# An antibody Fv against a DUF1659 domain-containing protein

The binder covers a largely hydrophobic surface on a DUF1659 domain-containing protein from Eubacteriales. Helical alanines, valines and leucines lie beside strand and loop residues, with lysines and glutamates among their neighbours.

Target sequence, possibly one domain of the protein: MSINSTHAETAMVVRYQTGLNAEGLPLTRQKSLAKVKESAAIEEVYAVATALFSLLEYPIVEIRRNSSYILTEE

Starting Fv: VH: QVQLVQSGAEVKKPGASVKVSCKASGYTSGASTINWMRQAPGQGLEWMGWIIILVEFTKYADKFQGRVTFTLDTSISTAYMELSRLRSDDTAVYYCARSKNLPLPLDYWGQGTLVTVSS VL: DVVMTQSPLSLPVTLGQPASISCRSSQSLVNRNGDTLLHWYLQKPGQSPQLLIYKASNRFSGVPDRFSGSGSGTDFTLKISRVEAEDVGVYYCMQTAKLPLTFGQGTKLEIK

Predicted complex (target, then binder):
């Protein structure tokens, strides 16, 4: 029975607009900012993302927090 | 109250690397950045880049891209700057400084680390 | 890159006299929040730079009120109402509005 789930990594993933395509629709890219502690306050994560991308002058489309876990049998 | 203490002076030969440490005492939040500057003898200040503590995101000035690496060891509240393929014109005092949040100014500075590159 | 241009580069001043240092940026330093991201530092002989004025006009903690900053957009001024011996050093303006972060060339203030 016993399957363990152990936290491996949390990343903040920002999707942002870089321009328009040939049809005039938004082009987007993603940037993953790794090594975020699992316990990091989401407000602090969000504030850092918005401040950084404002300085980079890219509009943010969305901000995600992705966490990954290793599953093992005991 | 924040205090930044840097590692001691270094003498290096061209082609070598140097790694300067910057230990923060007092509280520095994850939203803070550690910035690195240098100042060649008799010259002004030059920004080399930063690292954002919360996410370990680095930005390097173009001049240093490919030669400089910023890292953190959060367990000992220490930031590192490593500059590789040293040349004589890398002789300078290297400073770390904290910004409390983007885009706030550099409010606390380390004492500086003289790196001398000579053949 | 945002180029920061200081004038004068050398500023001899008689003790007790006022001093004024200009800094001009190649681009506006006002961000979308309306903040003016121009800062002033003093590097005293043999010391690290220390923050004097942030966001153009705000004195940092512990900075004497004889120091004041003004300006908006691209043209900024640091003023010292009465220069004291301890004010000797190199003054830098610095911007945090755009990457890369950039400094002015420095203004060396000396007592003549």
């Amino acid at each position: 029975m016993s399957i363990n789930s152990t936290h491996a990594e949390t990343a903040m993933v920002v999707r942002y607009q870089t321009g328009l395509n040939a049809e005039g629709l938004p082009l987007t890219r993603q940037k993953s900012l790794a090594k975020v502690k699992e316990s990091a306050a989401i407000e602090e994560v969000y504030a850092v993302a918005t401040a950084l991308f404002s300085l980079l002058e890219y509009p943010i489309v969305e901000i995600r927090r992705n966490s990954s876990y290793i599953l093992t049998e005991e | 109250q924040v205090q930044l203490v840097q590692s001691g002076a270094e003498v290096k030969k061209p082609g070598a690397s140097v790694k300067v440490s910057c230990k923060a005492s007092g509280y520095t939040s994850g939203a803070s950045t550690i910035n690195w500057m240098r100042q060649a003898p008799g010259q002004g200040l030059e920004w080399m880049g930063w690292i954002i503590i919360l996410v370990e995101f680095t930005k390097y000035a173009d001049k240093f891209q490919g030669r400089v690496t910023f890292t953190l060891d959060t367990s000992i509240s220490t930031a590192y700057m490593e500059l590789s393929r040293l040349r004589s014109d890398d002789t300078a005092v290297y400073y770390c400084a904290r910004s409390k949040n983007l885009p706030l100014p550099l409010d606390y500075w380390g004492q500086g680390t003289l790196v001398t590159v000579s053949s | 890159d945002v180029v920061m241009t200081q004038s004068p580069l050398s500023l001899p001043v008689t003790l007790g006299q006022p001093a004024s240092i200009s800094c001009r940026s190649s681009q506006s330093l006002v961000n979308r929040n309306g903040d003016t991201l121009l800062h002033w530092y003093l590097q005293k002989p043999g010391q690290s730079p220390q923050l004097l004025i942030y966001k153009a006009s705000n004195r940092f903690s512990g900075v004497p009120d004889r120091f004041s900053g003004s300006g908006s957009g691209t043209d900024f001024t640091l003023k010292i109402s009465r220069v004291e011996a301890e004010d000797v050093g190199v003054y830098y303006c610095m911007q945090t509005a755009k990457l890369p972060l950039t400094f002015g060339q420095g203004t060396k203030l000396e007592i003549k």

Numbering runs sequentially along each chain, not by an antibody scheme. All structures and effects here are computed predictions, and real binding may differ.

## CDR-H2 around target L52

The first design makes the heavy-chain replacement I52M, where the isoleucine rests against target L52. It is far inferior by the score to the starting Fv, our baseline. The model cannot place this variant reliably, so I can only suggest that flexible methionine fills the space less well than a compact, branched side chain.

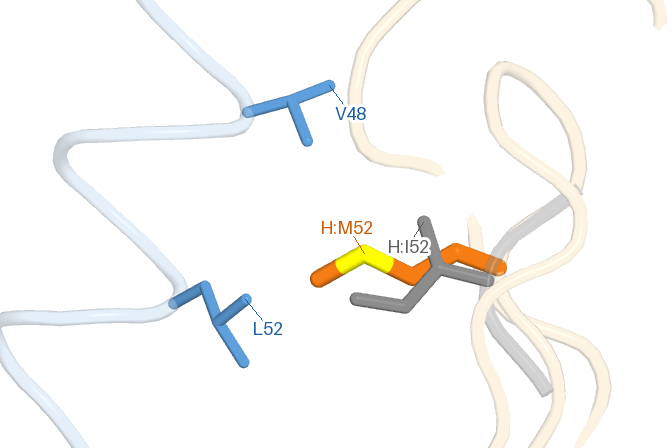
Heavy-chain I52M, with the old side chain gray, the new one orange, and target V48 and L52 blue. These views use one predicted model apiece and draw its polar contacts as dashes; only those that persist from model to model count as bonds in the text.

Heavy-chain F57M replaces a ring that lies against target K31, L33 and L52. This is predicted to weaken binding, and the baseline stands. No dependable pose emerges, but the ring's broad face may help hold this interface together.

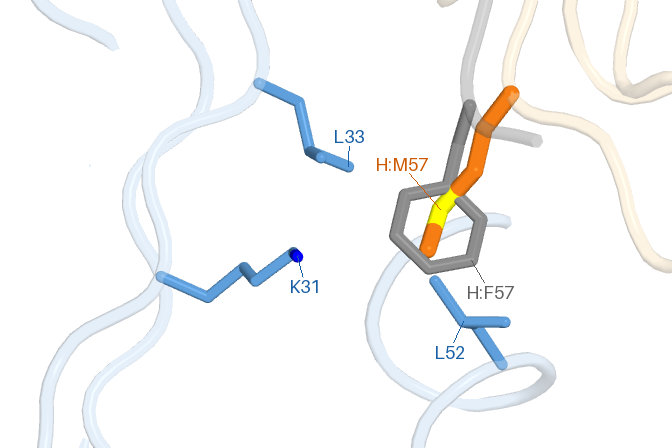
Heavy-chain F57M with target K31, L33 and L52.

## CDR-L1 near target S54

Light-chain R32K changes an arginine that only grazes target S54. The predicted effect is neutral, and arginine stays. Lysine keeps both the charge and the glancing contact, which probably explains the indifference.

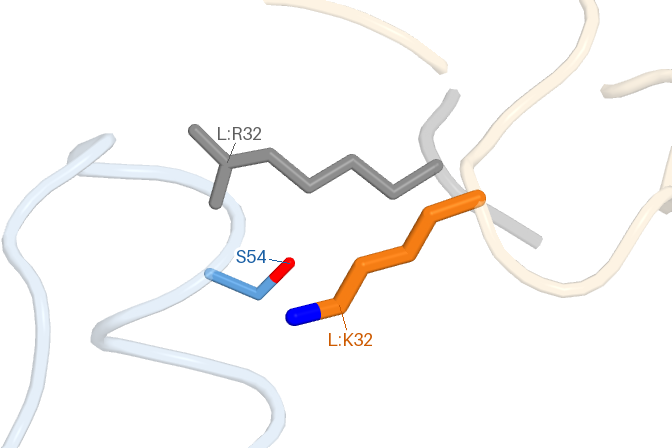
Light-chain R32K beside target S54.

## CDR-H1 and CDR-H3 along the helix

The next design is heavy-chain G30L/P103L. The glycine makes a backbone hydrogen bond to target E44, while the proline has no lasting contact. The pair is superior by the score and becomes the baseline.

Heavy-chain L30 keeps the hydrogen bond and packs against target K37, A40 and E44, and heavy-chain L103 reaches target A51 and L55. Elsewhere in the heavy chain, I52 shifts from target L52 to V48, L54 gains target A40, and framework T74 meets target K37. Heavy-chain A31 loses its hydrogen bond to target E44, and heavy-chain E56 its salt bridge to target K35. Added nonpolar packing plausibly outweighs those losses, though neither leucine can be credited alone.

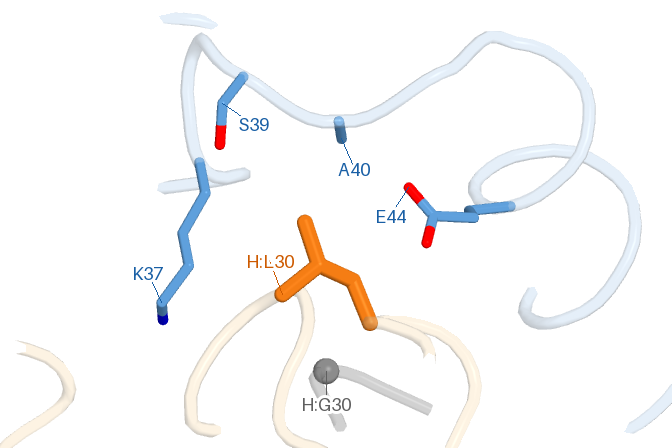
Heavy-chain G30L with target K37, S39, A40 and E44.

## CDR-L2 and CDR-L1

Light-chain A56V enlarges a CDR-L2 residue that has no persistent contact with the target. Predicted binding is essentially unchanged, so it is not adopted. Valine finds no partner either, apparently lying too far away.

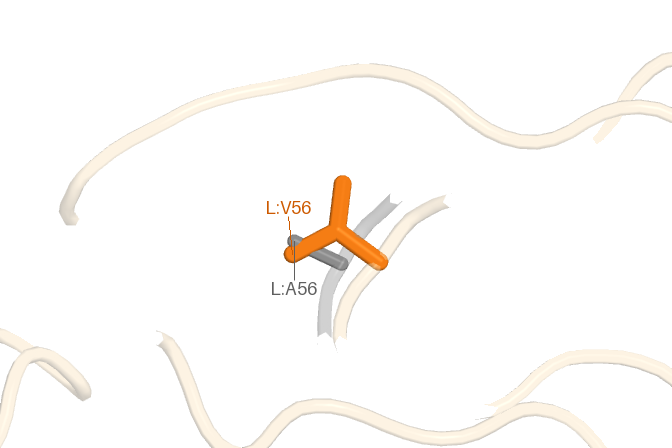
Light-chain A56V, with no target residue near enough to draw.

In light-chain N31L, the original asparagine brushes target S54. The design is level with the baseline by the score and is set aside. Leucine gives up that faint contact, suggesting it contributes little.

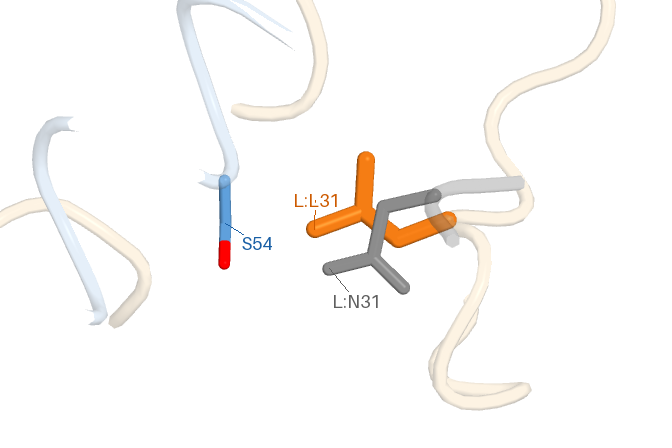
Light-chain N31L beside target S54.

## CDR-H2 at the target loop, and CDR-L3

Heavy-chain V55W replaces a valine nestled against target L33 and V36. The predicted effect is strongly negative, and valine remains. There is no trustworthy pose to inspect, but the indole is probably too bulky for this spot.

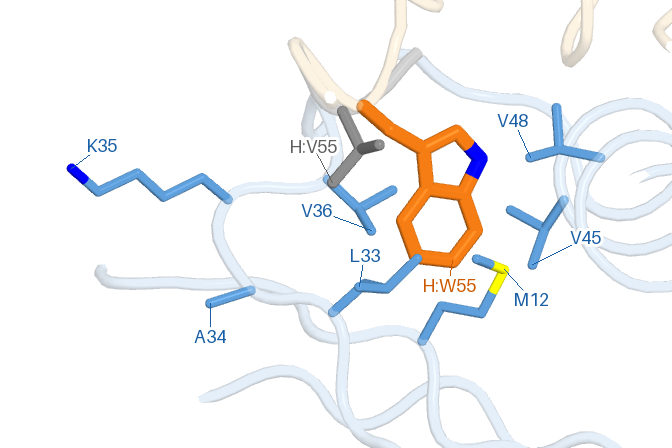
Heavy-chain V55W laid onto the earlier design's pose, with target M12, L33, V36 and V48 among the residues drawn.

Next door is heavy-chain L54I. The leucine touches target V36, A40, V45 and V48, and its backbone hydrogen-bonds to that of target K37. The replacement is predicted neither to strengthen nor to weaken binding, so leucine stays. Isoleucine preserves all these interactions and adds target E44, so the site seems to accept either branching pattern at this size.

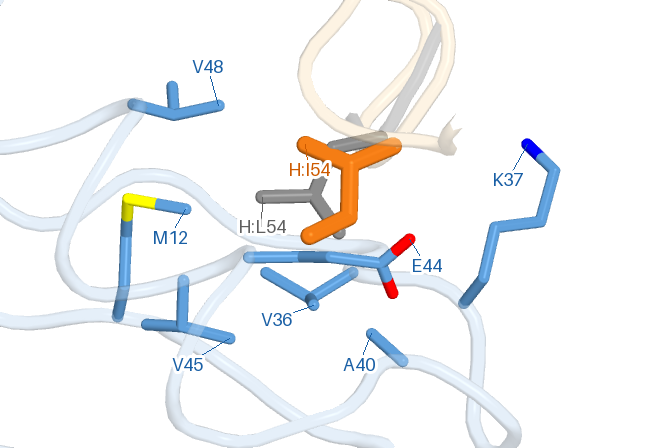
Heavy-chain L54I among target V36, K37, A40, E44, V45 and V48.

The V55Y/A97F design changes heavy-chain V55, against target L33 and V36, and light-chain A97, which skims target L55. It is inferior by the score, and neither replacement is kept. Tyrosine retains the valine's contacts and reaches target M12, as does heavy-chain L54, while phenylalanine only brushes target L55 and E57. However, heavy-chain F57 leaves target L33, and light-chain K98 loses its salt bridge to target E57. Either new ring, or both, may be displacing useful neighbours.

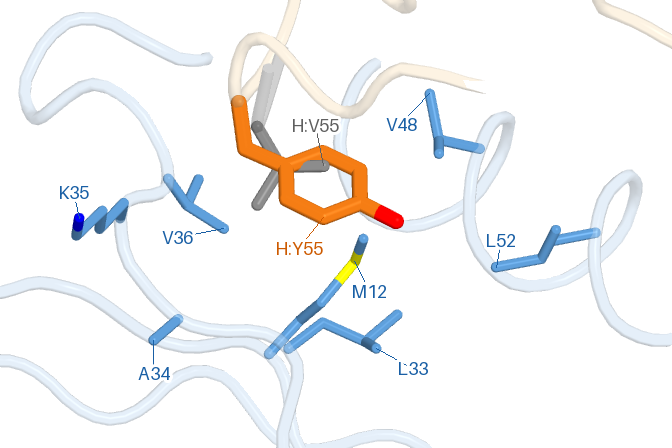
Heavy-chain V55Y with nearby target residues including M12, L33 and V36.

Light-chain T96N alters a CDR-L3 threonine in marginal contact with target L55. It is predicted to strengthen binding and joins the baseline. Asparagine's contact is just as marginal, and heavy-chain L103 actually loses its packing against target L55, so the contacts do not explain the gain.

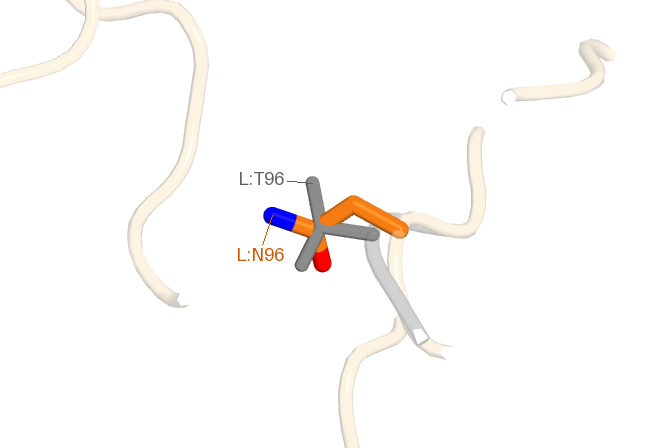
Light-chain T96N, with no target residue within drawing distance.

## CDR-H2 and CDR-H3 on the hydrophobic face

Heavy-chain F57M/N101F replaces a phenylalanine now resting on target L33 and L52 and an asparagine grazing target A47 and A51. The pair is predicted to weaken binding greatly and is dropped. Methionine keeps the ring's partners, and the new phenylalanine covers target A47, V48 and A51. Heavy-chain W50 moves from target L52 to L55, which heavy-chain L103 also regains. But heavy-chain L30 loses both its hydrogen bond and its packing with target E44, so the added bulk may lever CDR-H1 away.

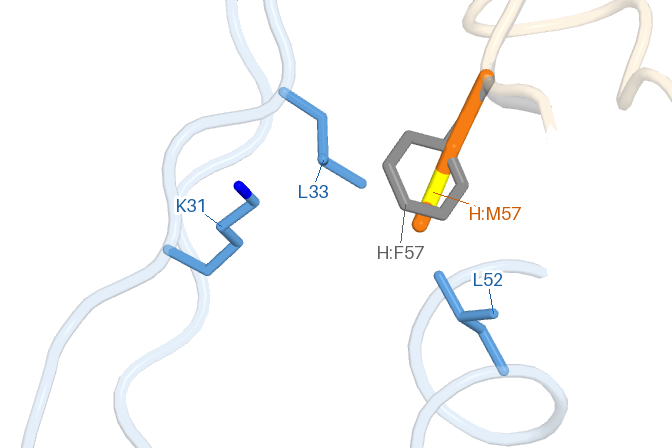
Heavy-chain F57M, from the paired design, with target K31, L33 and L52.

Heavy-chain F57M then appears alone, again replacing the ring on target L33 and L52. Its predicted effect is negligible, and the baseline keeps phenylalanine. Methionine holds both contacts, which points to heavy-chain N101F, alone or in combination, as the previous design's problem. The ring seems to matter less than in the starting Fv, perhaps because it no longer packs against target K31 and the interface has other support.

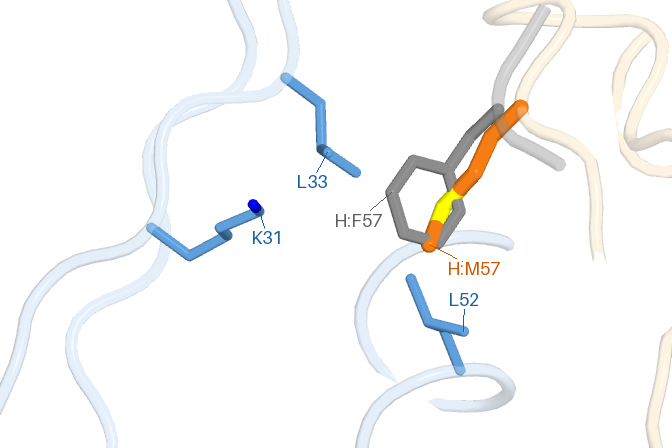
Heavy-chain F57M alone, with target K31, L33 and L52.

In heavy-chain V55I/L102D, the valine contacts target L33 and V36, and the leucine target A51 and L52. By the score this design is far inferior, leaving the baseline intact. The model settles on no convincing complex. Burying a carboxylate against a nonpolar helix face is the likelier cost, although isoleucine's extra bulk could contribute.

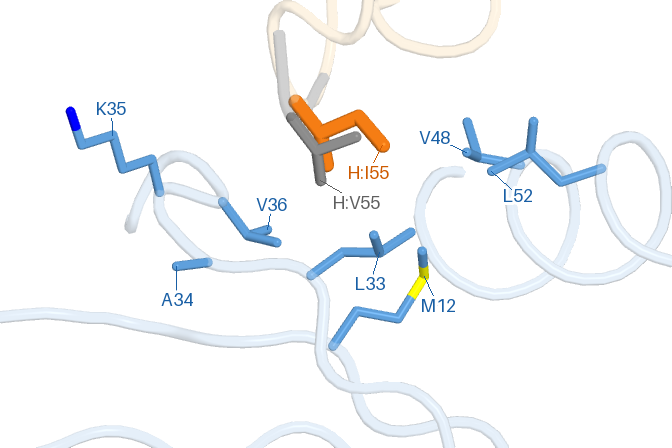
Heavy-chain V55I with surrounding target residues including M12, L33 and V36.

Heavy-chain I53R/L102I changes the same leucine on target A51 and L52, plus an isoleucine whose backbone hydrogen-bonds to target K37. The predicted effect is negative, and both are discarded. Arginine keeps the hydrogen bond, while the new isoleucine retains the leucine's partners and adds target L55, so the contacts offer no explanation. Positive charge near target K37 or a poorer fit of the β-branched side chain could be responsible.

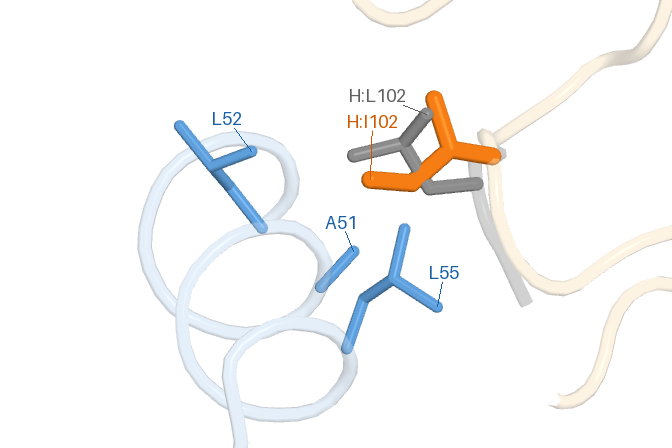
Heavy-chain L102I with target A51, L52 and L55.

Heavy-chain L54W replaces the leucine that sits among target V36, V45 and V48 and pairs its backbone with target K37. A large weakening of binding is predicted, so leucine is retained. The pose is uncertain, but since isoleucine is tolerated here, size is the probable obstacle.

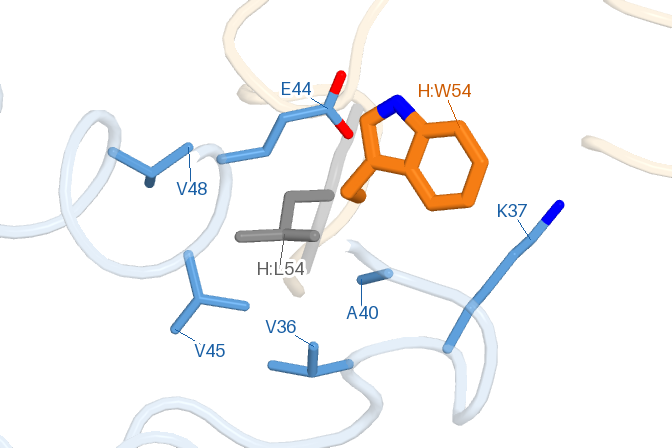
Heavy-chain L54W with target V36, K37, A40, E44, V45 and V48.

## The light chain around target S54 and L55

Light-chain N31L returns on the current baseline, where asparagine still just reaches target S54. Again the predicted effect is neutral, and it is not carried forward. Leucine makes no stable contact. Target L55 gains heavy-chain L103 as a partner and loses light-chain L99, possibly an even trade.

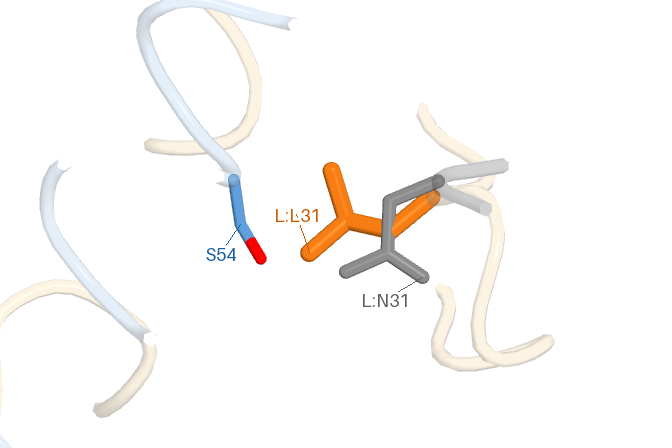
Light-chain N31L near target S54.

Light-chain L101F replaces a CDR-L3 leucine with no consistent target contact. The predicted effect is positive, and the replacement is kept. Phenylalanine packs against target L55, so its longer ring probably spans a gap that leucine cannot.

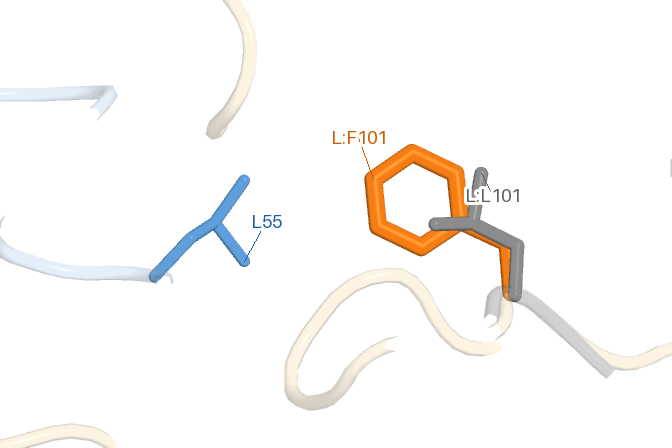
Light-chain L101F with target L55.

## The whole interface

The best design combines heavy-chain G30L/P103L with light-chain T96N/L101F. It is far superior to the start by the score, and its interface is predicted with moderate confidence.

Final Fv: VH: QVQLVQSGAEVKKPGASVKVSCKASGYTSLASTINWMRQAPGQGLEWMGWIIILVEFTKYADKFQGRVTFTLDTSISTAYMELSRLRSDDTAVYYCARSKNLLLPLDYWGQGTLVTVSS VL: DVVMTQSPLSLPVTLGQPASISCRSSQSLVNRNGDTLLHWYLQKPGQSPQLLIYKASNRFSGVPDRFSGSGSGTDFTLKISRVEAEDVGVYYCMQNAKLPFTFGQGTKLEIK

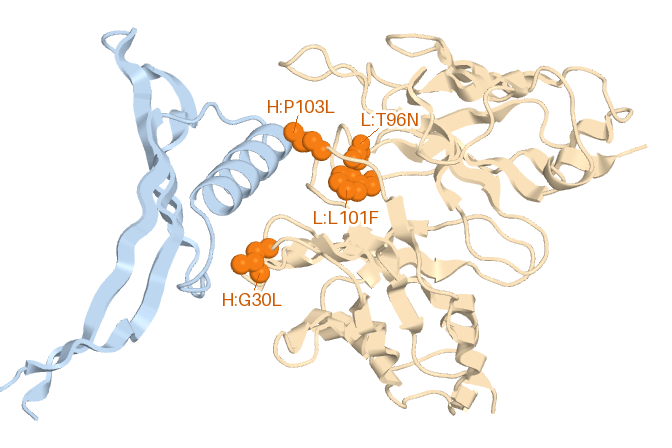
The final complex, with the target pale blue, the binder pale orange and the side chains that differ from the start as orange spheres.

The predictions favor closely fitted hydrophobic coverage of the target helix and neighbouring L33 and V36. In CDR-H2, that means branched aliphatic residues: heavy-chain I52 on target V48 and L52, leucine or isoleucine at heavy-chain 54 among target V36, V45 and V48, and heavy-chain V55 on target L33. Heavy-chain W50 and F57 add cover over target L52, with methionine at 57 tolerated only in a later background. Heavy-chain L102 and L103 cover target A51, while heavy-chain L102 and aromatic light-chain F101 share target L55.

Around this core, the favored design has heavy-chain L30 packing against and hydrogen-bonding to target E44, with salt bridges from heavy-chain E56 to target K37 and from light-chain K98 to target E57. The predictions argue against tryptophan at heavy-chain 54 or 55 and methionine at heavy-chain 52. Less certainly, because they come from paired replacements, they discourage a ring at heavy-chain 101 and charge at heavy-chain 53 or 102.